Side-chain replacements in an antibody Fv against a plant glutaredoxin

Target, a glutaredoxin from Pentapetalae: MIYMKGVPDLPRCGFSSLAVRVLKEYSIPISARNILENVELKNAVKAYSNWPTFPQIFIKGEFIGGSDIILNMHQNGELKEKLKDIMGGSEKAE

Starting antibody Fv: VH: QVQLQQSGAELVKPGASVKISCKASGYTSTTSMMNWVKQRPGKGLEWIGQILPNFDLTNYNGKFKGKATLTADKSSSTAYMQFSSLTSEDSAVYFCARLEGIGFRIRFYWGQGTTLTVSS VL: DIQMTQTTSSLSASLGDRVSISCRASQDIDIAANWYQQKPDGTVKLLIHYSKNLASGVPSRFSGSGFGTDYSLTITNLEQEDIATYFCQQLYLLPETFGAGTKLEIK

Co-folded model of the target and the binder:
Amino acid sequence: MIYMKGVPDLPRCGFSSLAVRVLKEYSIPISARNILENVELKNAVKAYSNWPTFPQIFIKGEFIGGSDIILNMHQNGELKEKLKDIMGGSEKAE
Amino acid sequence: QVQLQQSGAELVKPGASVKISCKASGYTSTTSMMNWVKQRPGKGLEWIGQILPNFDLTNYNGKFKGKATLTADKSSSTAYMQFSSLTSEDSAVYFCARLEGIGFRIRFYWGQGTTLTVSS
Amino acid sequence: DIQMTQTTSSLSASLGDRVSISCRASQDIDIAANWYQQKPDGTVKLLIHYSKNLASGVPSRFSGSGFGTDYSLTITNLEQEDIATYFCQQLYLLPETFGAGTKLEIK
Repeated sequence: MIYMKGVPDLPRCGFSSLAVRVLKEYSIPISARNILENVELKNAVKAYSNWPTFPQIFIKGEFIGGSDIILNMHQNGELKEKLKDIMGGSEKAE
Repeated sequence: QVQLQQSGAELVKPGASVKISCKASGYTSTTSMMNWVKQRPGKGLEWIGQILPNFDLTNYNGKFKGKATLTADKSSSTAYMQFSSLTSEDSAVYFCARLEGIGFRIRFYWGQGTTLTVSS
Repeated sequence: DIQMTQTTSSLSASLGDRVSISCRASQDIDIAANWYQQKPDGTVKLLIHYSKNLASGVPSRFSGSGFGTDYSLTITNLEQEDIATYFCQQLYLLPETFGAGTKLEIK
């Protein structure tokens, strides 16, 4: 799940565009919520994650971080490992 | 410390093209975006666009889409901005600015500026 | 596009003074506001990021505040080196936009 400004086909900020681009390196469905449509959702996600900015990426219900964190995890192989169970060519997704 | 060195001033005729370079040196992060900004006297600052070299990802201000083209050479740590069909409205100082950071720990480094003069 | 308005184009003050520079966004930008200093020689530096966070190497006499649509930069104990133009910027939505700037002069 990604909470972002805009949608994956039309990101509305640079960090949201980067996050989507990183996730597209993997054969996964991208579940997204556009926080620009709902101020209550925006505030609830910030409170839950204790993170003040968007995008916010969750994998299997765990808050992972923003676009810079998942890019770093992509480059060191950690993101592939986190997504291994979800990847469309390997196992069942949830 | 990141240092950004831009190419020198340009004097060109209307209708020409120009390519401005911005080379990063020093210790750099892999989580960086190179931004380009236009400054005209009395007009303030205008964001042109950004490039994320690792992904060949670009975001443009719609005002500059079709006018400016952003590219990068990852091996030389150099970003480029090319203008086409220049007019006198394009005369300005152009800055590259490198955004690096994680969450609230962002750093923003600016080049020295490149003066472009379009003169008939 | 989100407009950033700095209604004060120039400001005159004395050494040691406290000044505040205001910036208003045309919509809620959720603390995504930066402040930059441009010296007379044209060099630009980040002062404040995300409304209130002091950038590395910036003196503590600079501070930022604000939320929603209203943001400010405050400089205390003004020094000669603070002669500059100060810009706010929003990073909430593309395209990123800047205020017109506030020129600070010292009497």

The site included a hydrophobic patch (F15, L18, V22, L71), several basic residues (K5, R12, K42, K46), the acidic D68 and a loop running from W51 to F54. Antibody residues are prefixed HC or LC for the heavy or light chain, and unprefixed residues belong to the target. Each chain is numbered sequentially. All structures and binding effects described here were predicted by computation, and none was measured. Each design was built on, and compared with, the best so far, called the incumbent.

1. HC I102->G with LC L94->N was predicted to strengthen binding, and this design became the incumbent. In CDR-H3, isoleucine had rested against D68 and I69, whereas glycine made a backbone hydrogen bond to D68. In CDR-L3, asparagine kept the main-chain bond to R12 and the contact with C13, but gave up packing against R12. Elsewhere, HC M33 reached L18 and HC N59 lost its bond to S17. Neither replacement could be credited alone.

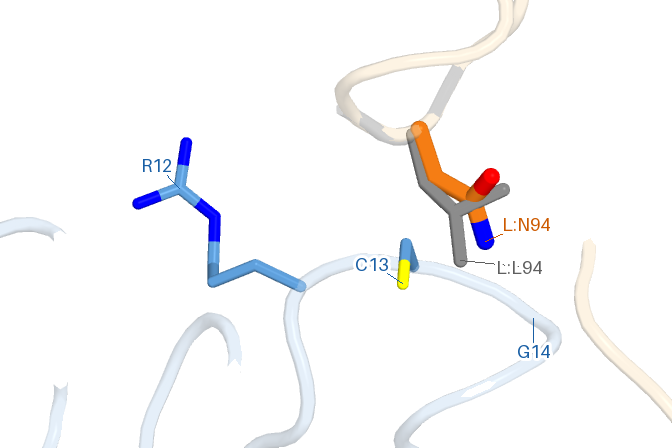
LC L94->N is shown with the old side chain in gray, the new in orange, and target residues R12, C13 and G14 in blue. In every panel, a dashed line is a polar contact in that particular model; some don't hold up in repeat predictions, and the text doesn't count them.

2. HC N59->Y and LC D28->I gave a design less likely to bind, by the model, and were discarded. Tyrosine packed against and hydrogen-bonded to S17, which asparagine had only grazed, while isoleucine lost a faint contact with K42. The bond from HC G102 to D68 disappeared, as did some packing by HC F55 and HC L57. These losses may have outweighed the local gain.

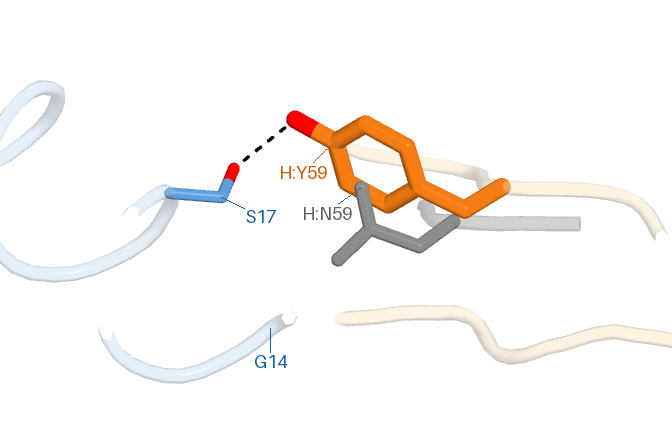
HC N59->Y is shown beside G14 and S17.

3. The single replacement LC A32->E was predicted to strengthen binding and was carried forward. Alanine had made no lasting contact from this CDR-L1 position. Glutamate formed a salt bridge with K5 and lay against T53, and HC F104 gained contact with W51. The likely benefit was a negative charge on a side chain long enough to reach the lysine.

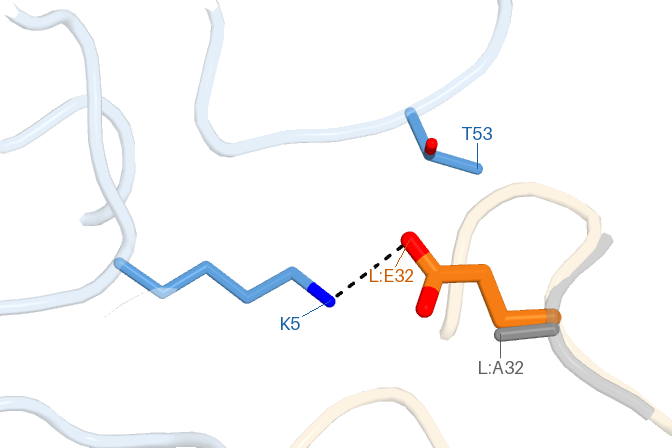
LC A32->E is shown with K5 and T53.

4. With HC F55->L and LC Y92->W, the Fv was more likely to bind, by the model, and both entered the incumbent. In CDR-H2, leucine gave up contacts with L18, V22, E25 and L71, but stayed against R21 and added a backbone hydrogen bond to it. In CDR-L3, tryptophan preserved tyrosine's interactions with K5 and L36, and its larger ring extended to I35 and K42. That broader coverage was a plausible source of the gain, though this pair alone could not establish it.

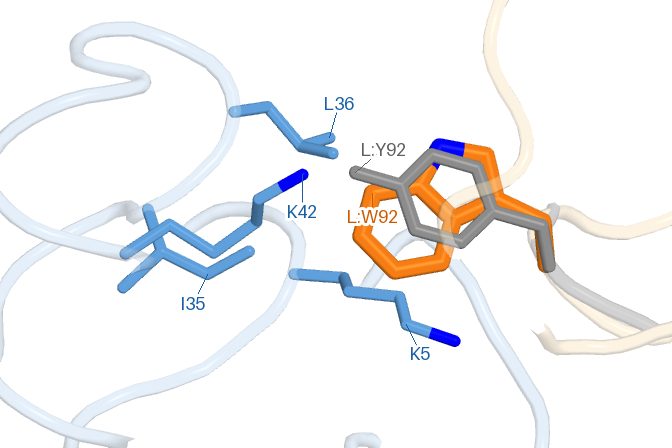
LC Y92->W is shown among K5, I35, L36 and K42.

5. HC T31->L, combined with the reversion HC L55->F, left predicted binding about the same, so the incumbent stood. Threonine in CDR-H1 had touched L71, and leucine added F15, L18 and D68. Phenylalanine recovered its broad footprint. However, hydrogen bonding from HC T30 to Q75 and from HC G102 to D68 was lost, perhaps offsetting the extra packing.

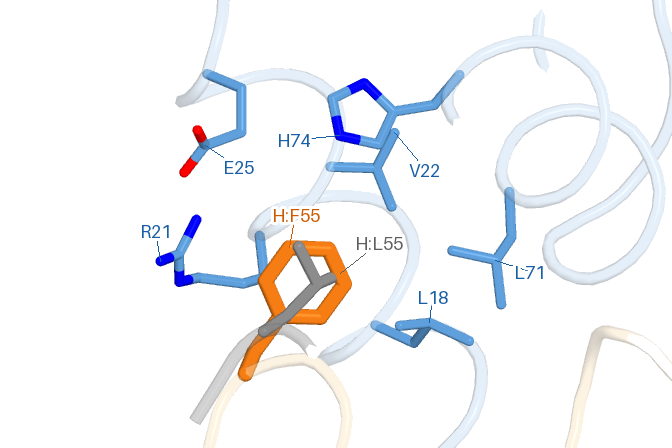
HC L55->F is shown with L18, R21, V22, E25, L71 and H74.

6. After HC N54->L and LC L93->I, the design was about as likely to bind, by the model, and neither was kept. Asparagine had only brushed Q75, whereas leucine settled against both L71 and Q75. The branched isoleucine held R12 and L36 but no longer reached K5. The effects may have cancelled, or both may have been small.

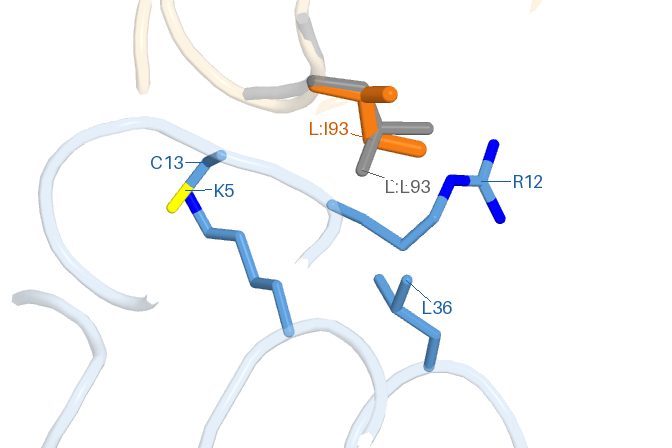
LC L93->I is shown near K5, R12, C13 and L36.

7. HC M33->F made no appreciable difference to predicted binding and was not adopted. Methionine had lain against F15, and the aromatic ring also covered G14 and L18. This CDR-H1 position evidently had room for a larger group, but the added contact brought no clear return.

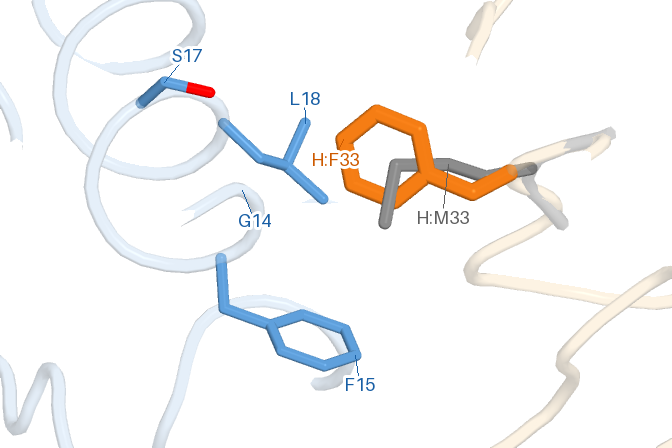
HC M33->F is shown with G14, F15, S17 and L18.

8. Pairing HC M33->F with HC L55->F was predicted neither to strengthen nor to weaken binding, and the incumbent remained. Both rings reached L18, and HC F55 again spread to V22, E25 and L71. This time HC F33 touched G14 but not F15, and HC T30 lost a hydrogen bond to Q75. More aromatic surface seemed only to exchange one set of contacts for another.

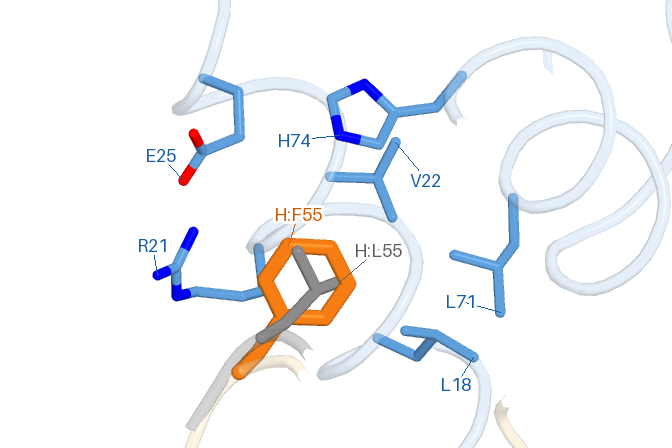
HC L55->F is shown alongside L18, R21, V22, E25, L71 and H74.

9. HC L52->I together with LC L93->S was predicted to weaken binding, and both were dropped. Isoleucine still met L18, although a neighbouring contact with that residue shifted from HC L57 to HC L55. Serine merely skimmed R12, where leucine had lain against K5, R12 and L36. Loss of this nonpolar packing, for which the carbon chains of lysine and arginine can serve as partners, was the likelier cause, but it was not isolated.

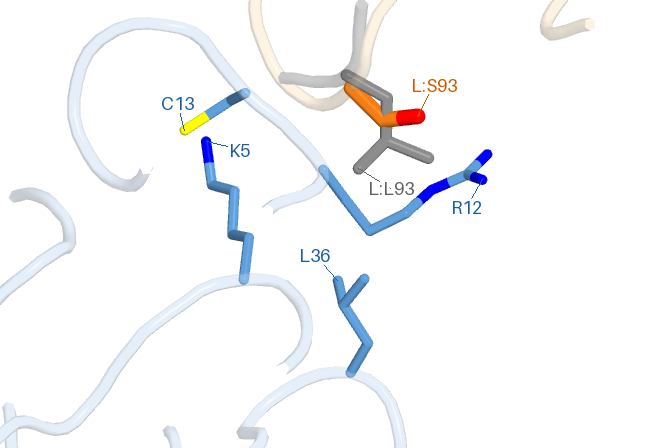
LC L93->S is shown with K5, R12, C13 and L36.

10. HC L55->F on its own left the Fv about as likely to bind, by the model, so leucine stayed. The ring regained L18, V22 and L71 at the cost of the backbone bond to R21. Because the two residues proved nearly interchangeable, the gain in design 4 could reasonably be assigned to LC Y92->W.

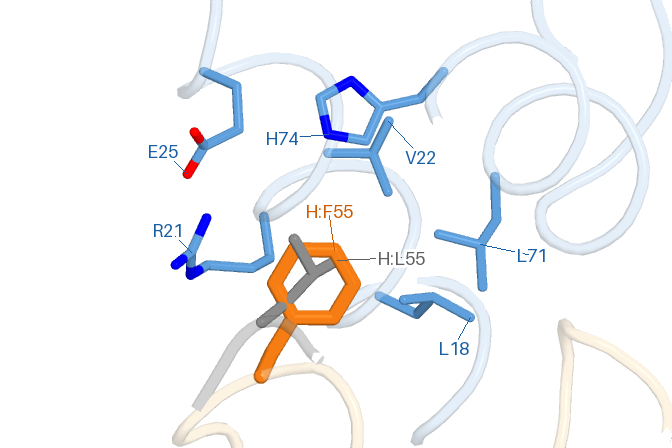
HC L55->F is shown near L18, R21, V22, E25, L71 and H74.

11. LC E32->S and LC Y50->H were together predicted to weaken binding and were set aside. Histidine in CDR-L2 touched T53 as tyrosine had, but the short, neutral serine lost the salt bridge to K5. Read alongside design 3, this pointed to the missing charge pair, although histidine may have contributed.

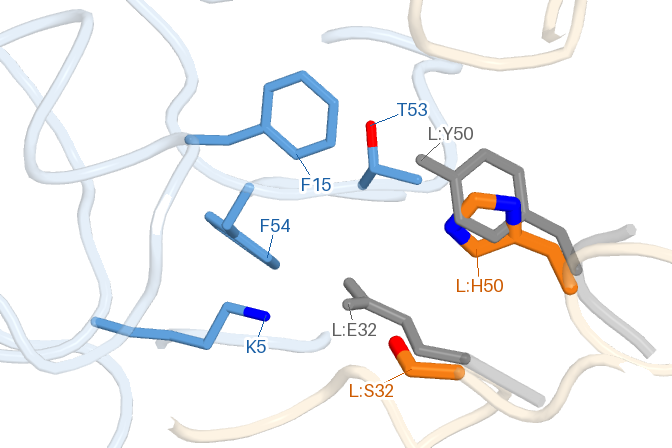
LC Y50->H and LC E32->S are shown with K5, F15, T53 and F54.

12. The design carrying HC G101->R and LC N94->H was less likely to bind, by the model, and did not displace the incumbent. Arginine leaned on F15, which glycine had scarcely reached. Histidine kept asparagine's interactions, adding packing against R12 and a hydrogen bond to the G14 backbone. The bond to D68 moved from HC G102 to HC G103, hinting at a shifted loop, but the contacts did not explain the decline.

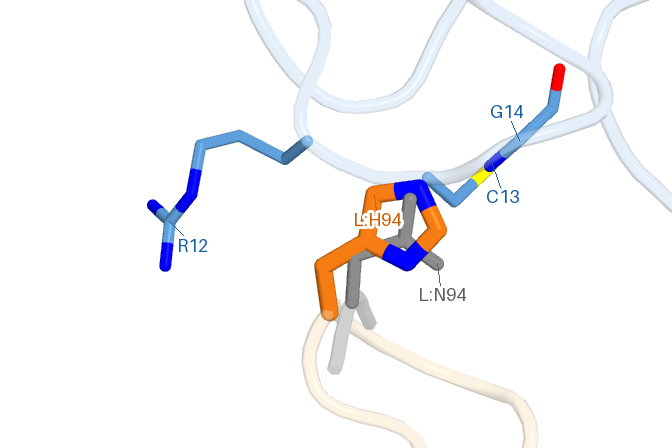
LC N94->H is shown beside R12, C13 and G14.

13. HC F104->Y with LC D30->N was predicted to weaken binding, and neither was retained. Tyrosine sat against W51 and P52 just as phenylalanine had. Asparagine hydrogen-bonded to K46 and the P52 backbone, but forfeited aspartate's salt bridges to K42 and K46. A neutral amide was probably a poorer partner for these lysines, even though LC D28 now paired with K42. A cost from the tyrosine hydroxyl could not be excluded.

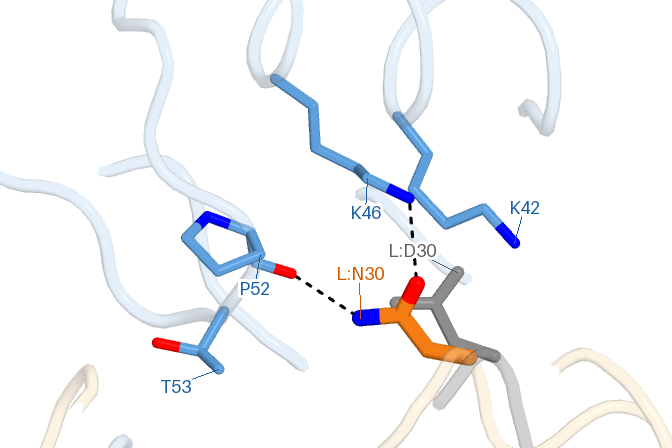
LC D30->N is shown with K42, K46, P52 and T53.

14. HC L99->W alone made the Fv less likely to bind, by the model, and leucine was kept. Both side chains met F15 from CDR-H3. Elsewhere, HC L55 and LC N94 gained contacts, while HC T30 lost a hydrogen bond to Q75. These scattered changes suggested that the bulky indole altered how the Fv sat on the target.

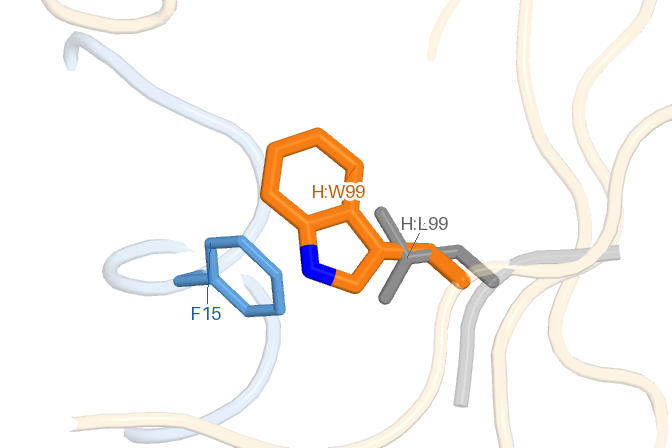
HC L99->W is shown next to F15.

15. HC G103->A plus LC L93->E was predicted to weaken binding, leaving the incumbent in place. Alanine firmed up glycine's marginal contacts with W51, P52 and T53. Glutamate kept R12 and L36 and formed a salt bridge with the arginine, but lost leucine's contact with K5. The bond from HC G102 to D68 also disappeared. Reduced loop flexibility or a charge in a partly nonpolar setting could have been responsible.

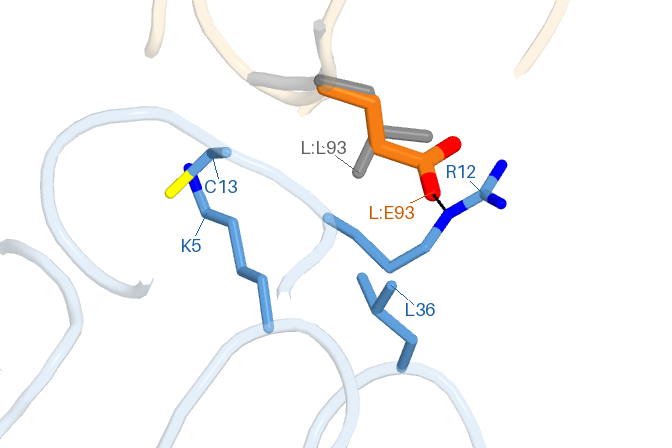
LC L93->E is shown among K5, R12, C13 and L36.

Design 4 was the best overall, carrying HC F55->L, HC I102->G, LC A32->E, LC Y92->W and LC L94->N. By the model, it was far more likely to bind than the starting Fv, although confidence in its predicted interface was only moderate.

Final sequence: VH: QVQLQQSGAELVKPGASVKISCKASGYTSTTSMMNWVKQRPGKGLEWIGQILPNLDLTNYNGKFKGKATLTADKSSSTAYMQFSSLTSEDSAVYFCARLEGGGFRIRFYWGQGTTLTVSS VL: DIQMTQTTSSLSASLGDRVSISCRASQDIDIEANWYQQKPDGTVKLLIHYSKNLASGVPSRFSGSGFGTDYSLTITNLEQEDIATYFCQQLWLNPETFGAGTKLEIK

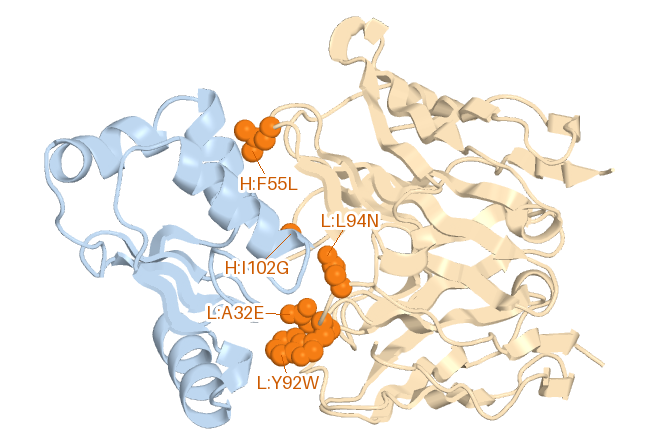
The whole final complex is shown with the target in pale blue, the Fv in pale orange, and side chains that differ from the start as orange spheres.

Against this target, the predictions favored acidic residues facing the lysines, with LC E32 at K5 and probably LC D30 at K42 and K46. They also favored a large aromatic at LC 92, reaching I35 and L36, and an aliphatic residue at LC 93. Designs with serine or glutamate at LC 93 fared worse, though each carried a second replacement. The best design also used backbone hydrogen bonds from LC N94 to R12 and from HC G102, within a run of glycines, to D68, while HC F104 covered W51 and P52 and HC T30 bonded to Q75.

Around F15 and L18, medium-sized nonpolar side chains sufficed. Phenylalanine at HC 33 or HC 55 brought no predicted advantage, and tryptophan at HC 99 was detrimental. The paired replacements argued, less firmly, against neutralizing LC D30 or LC E32 and against adding side chains to the CDR-H3 glycines. Extra contacts alone were not a reliable sign of stronger predicted binding.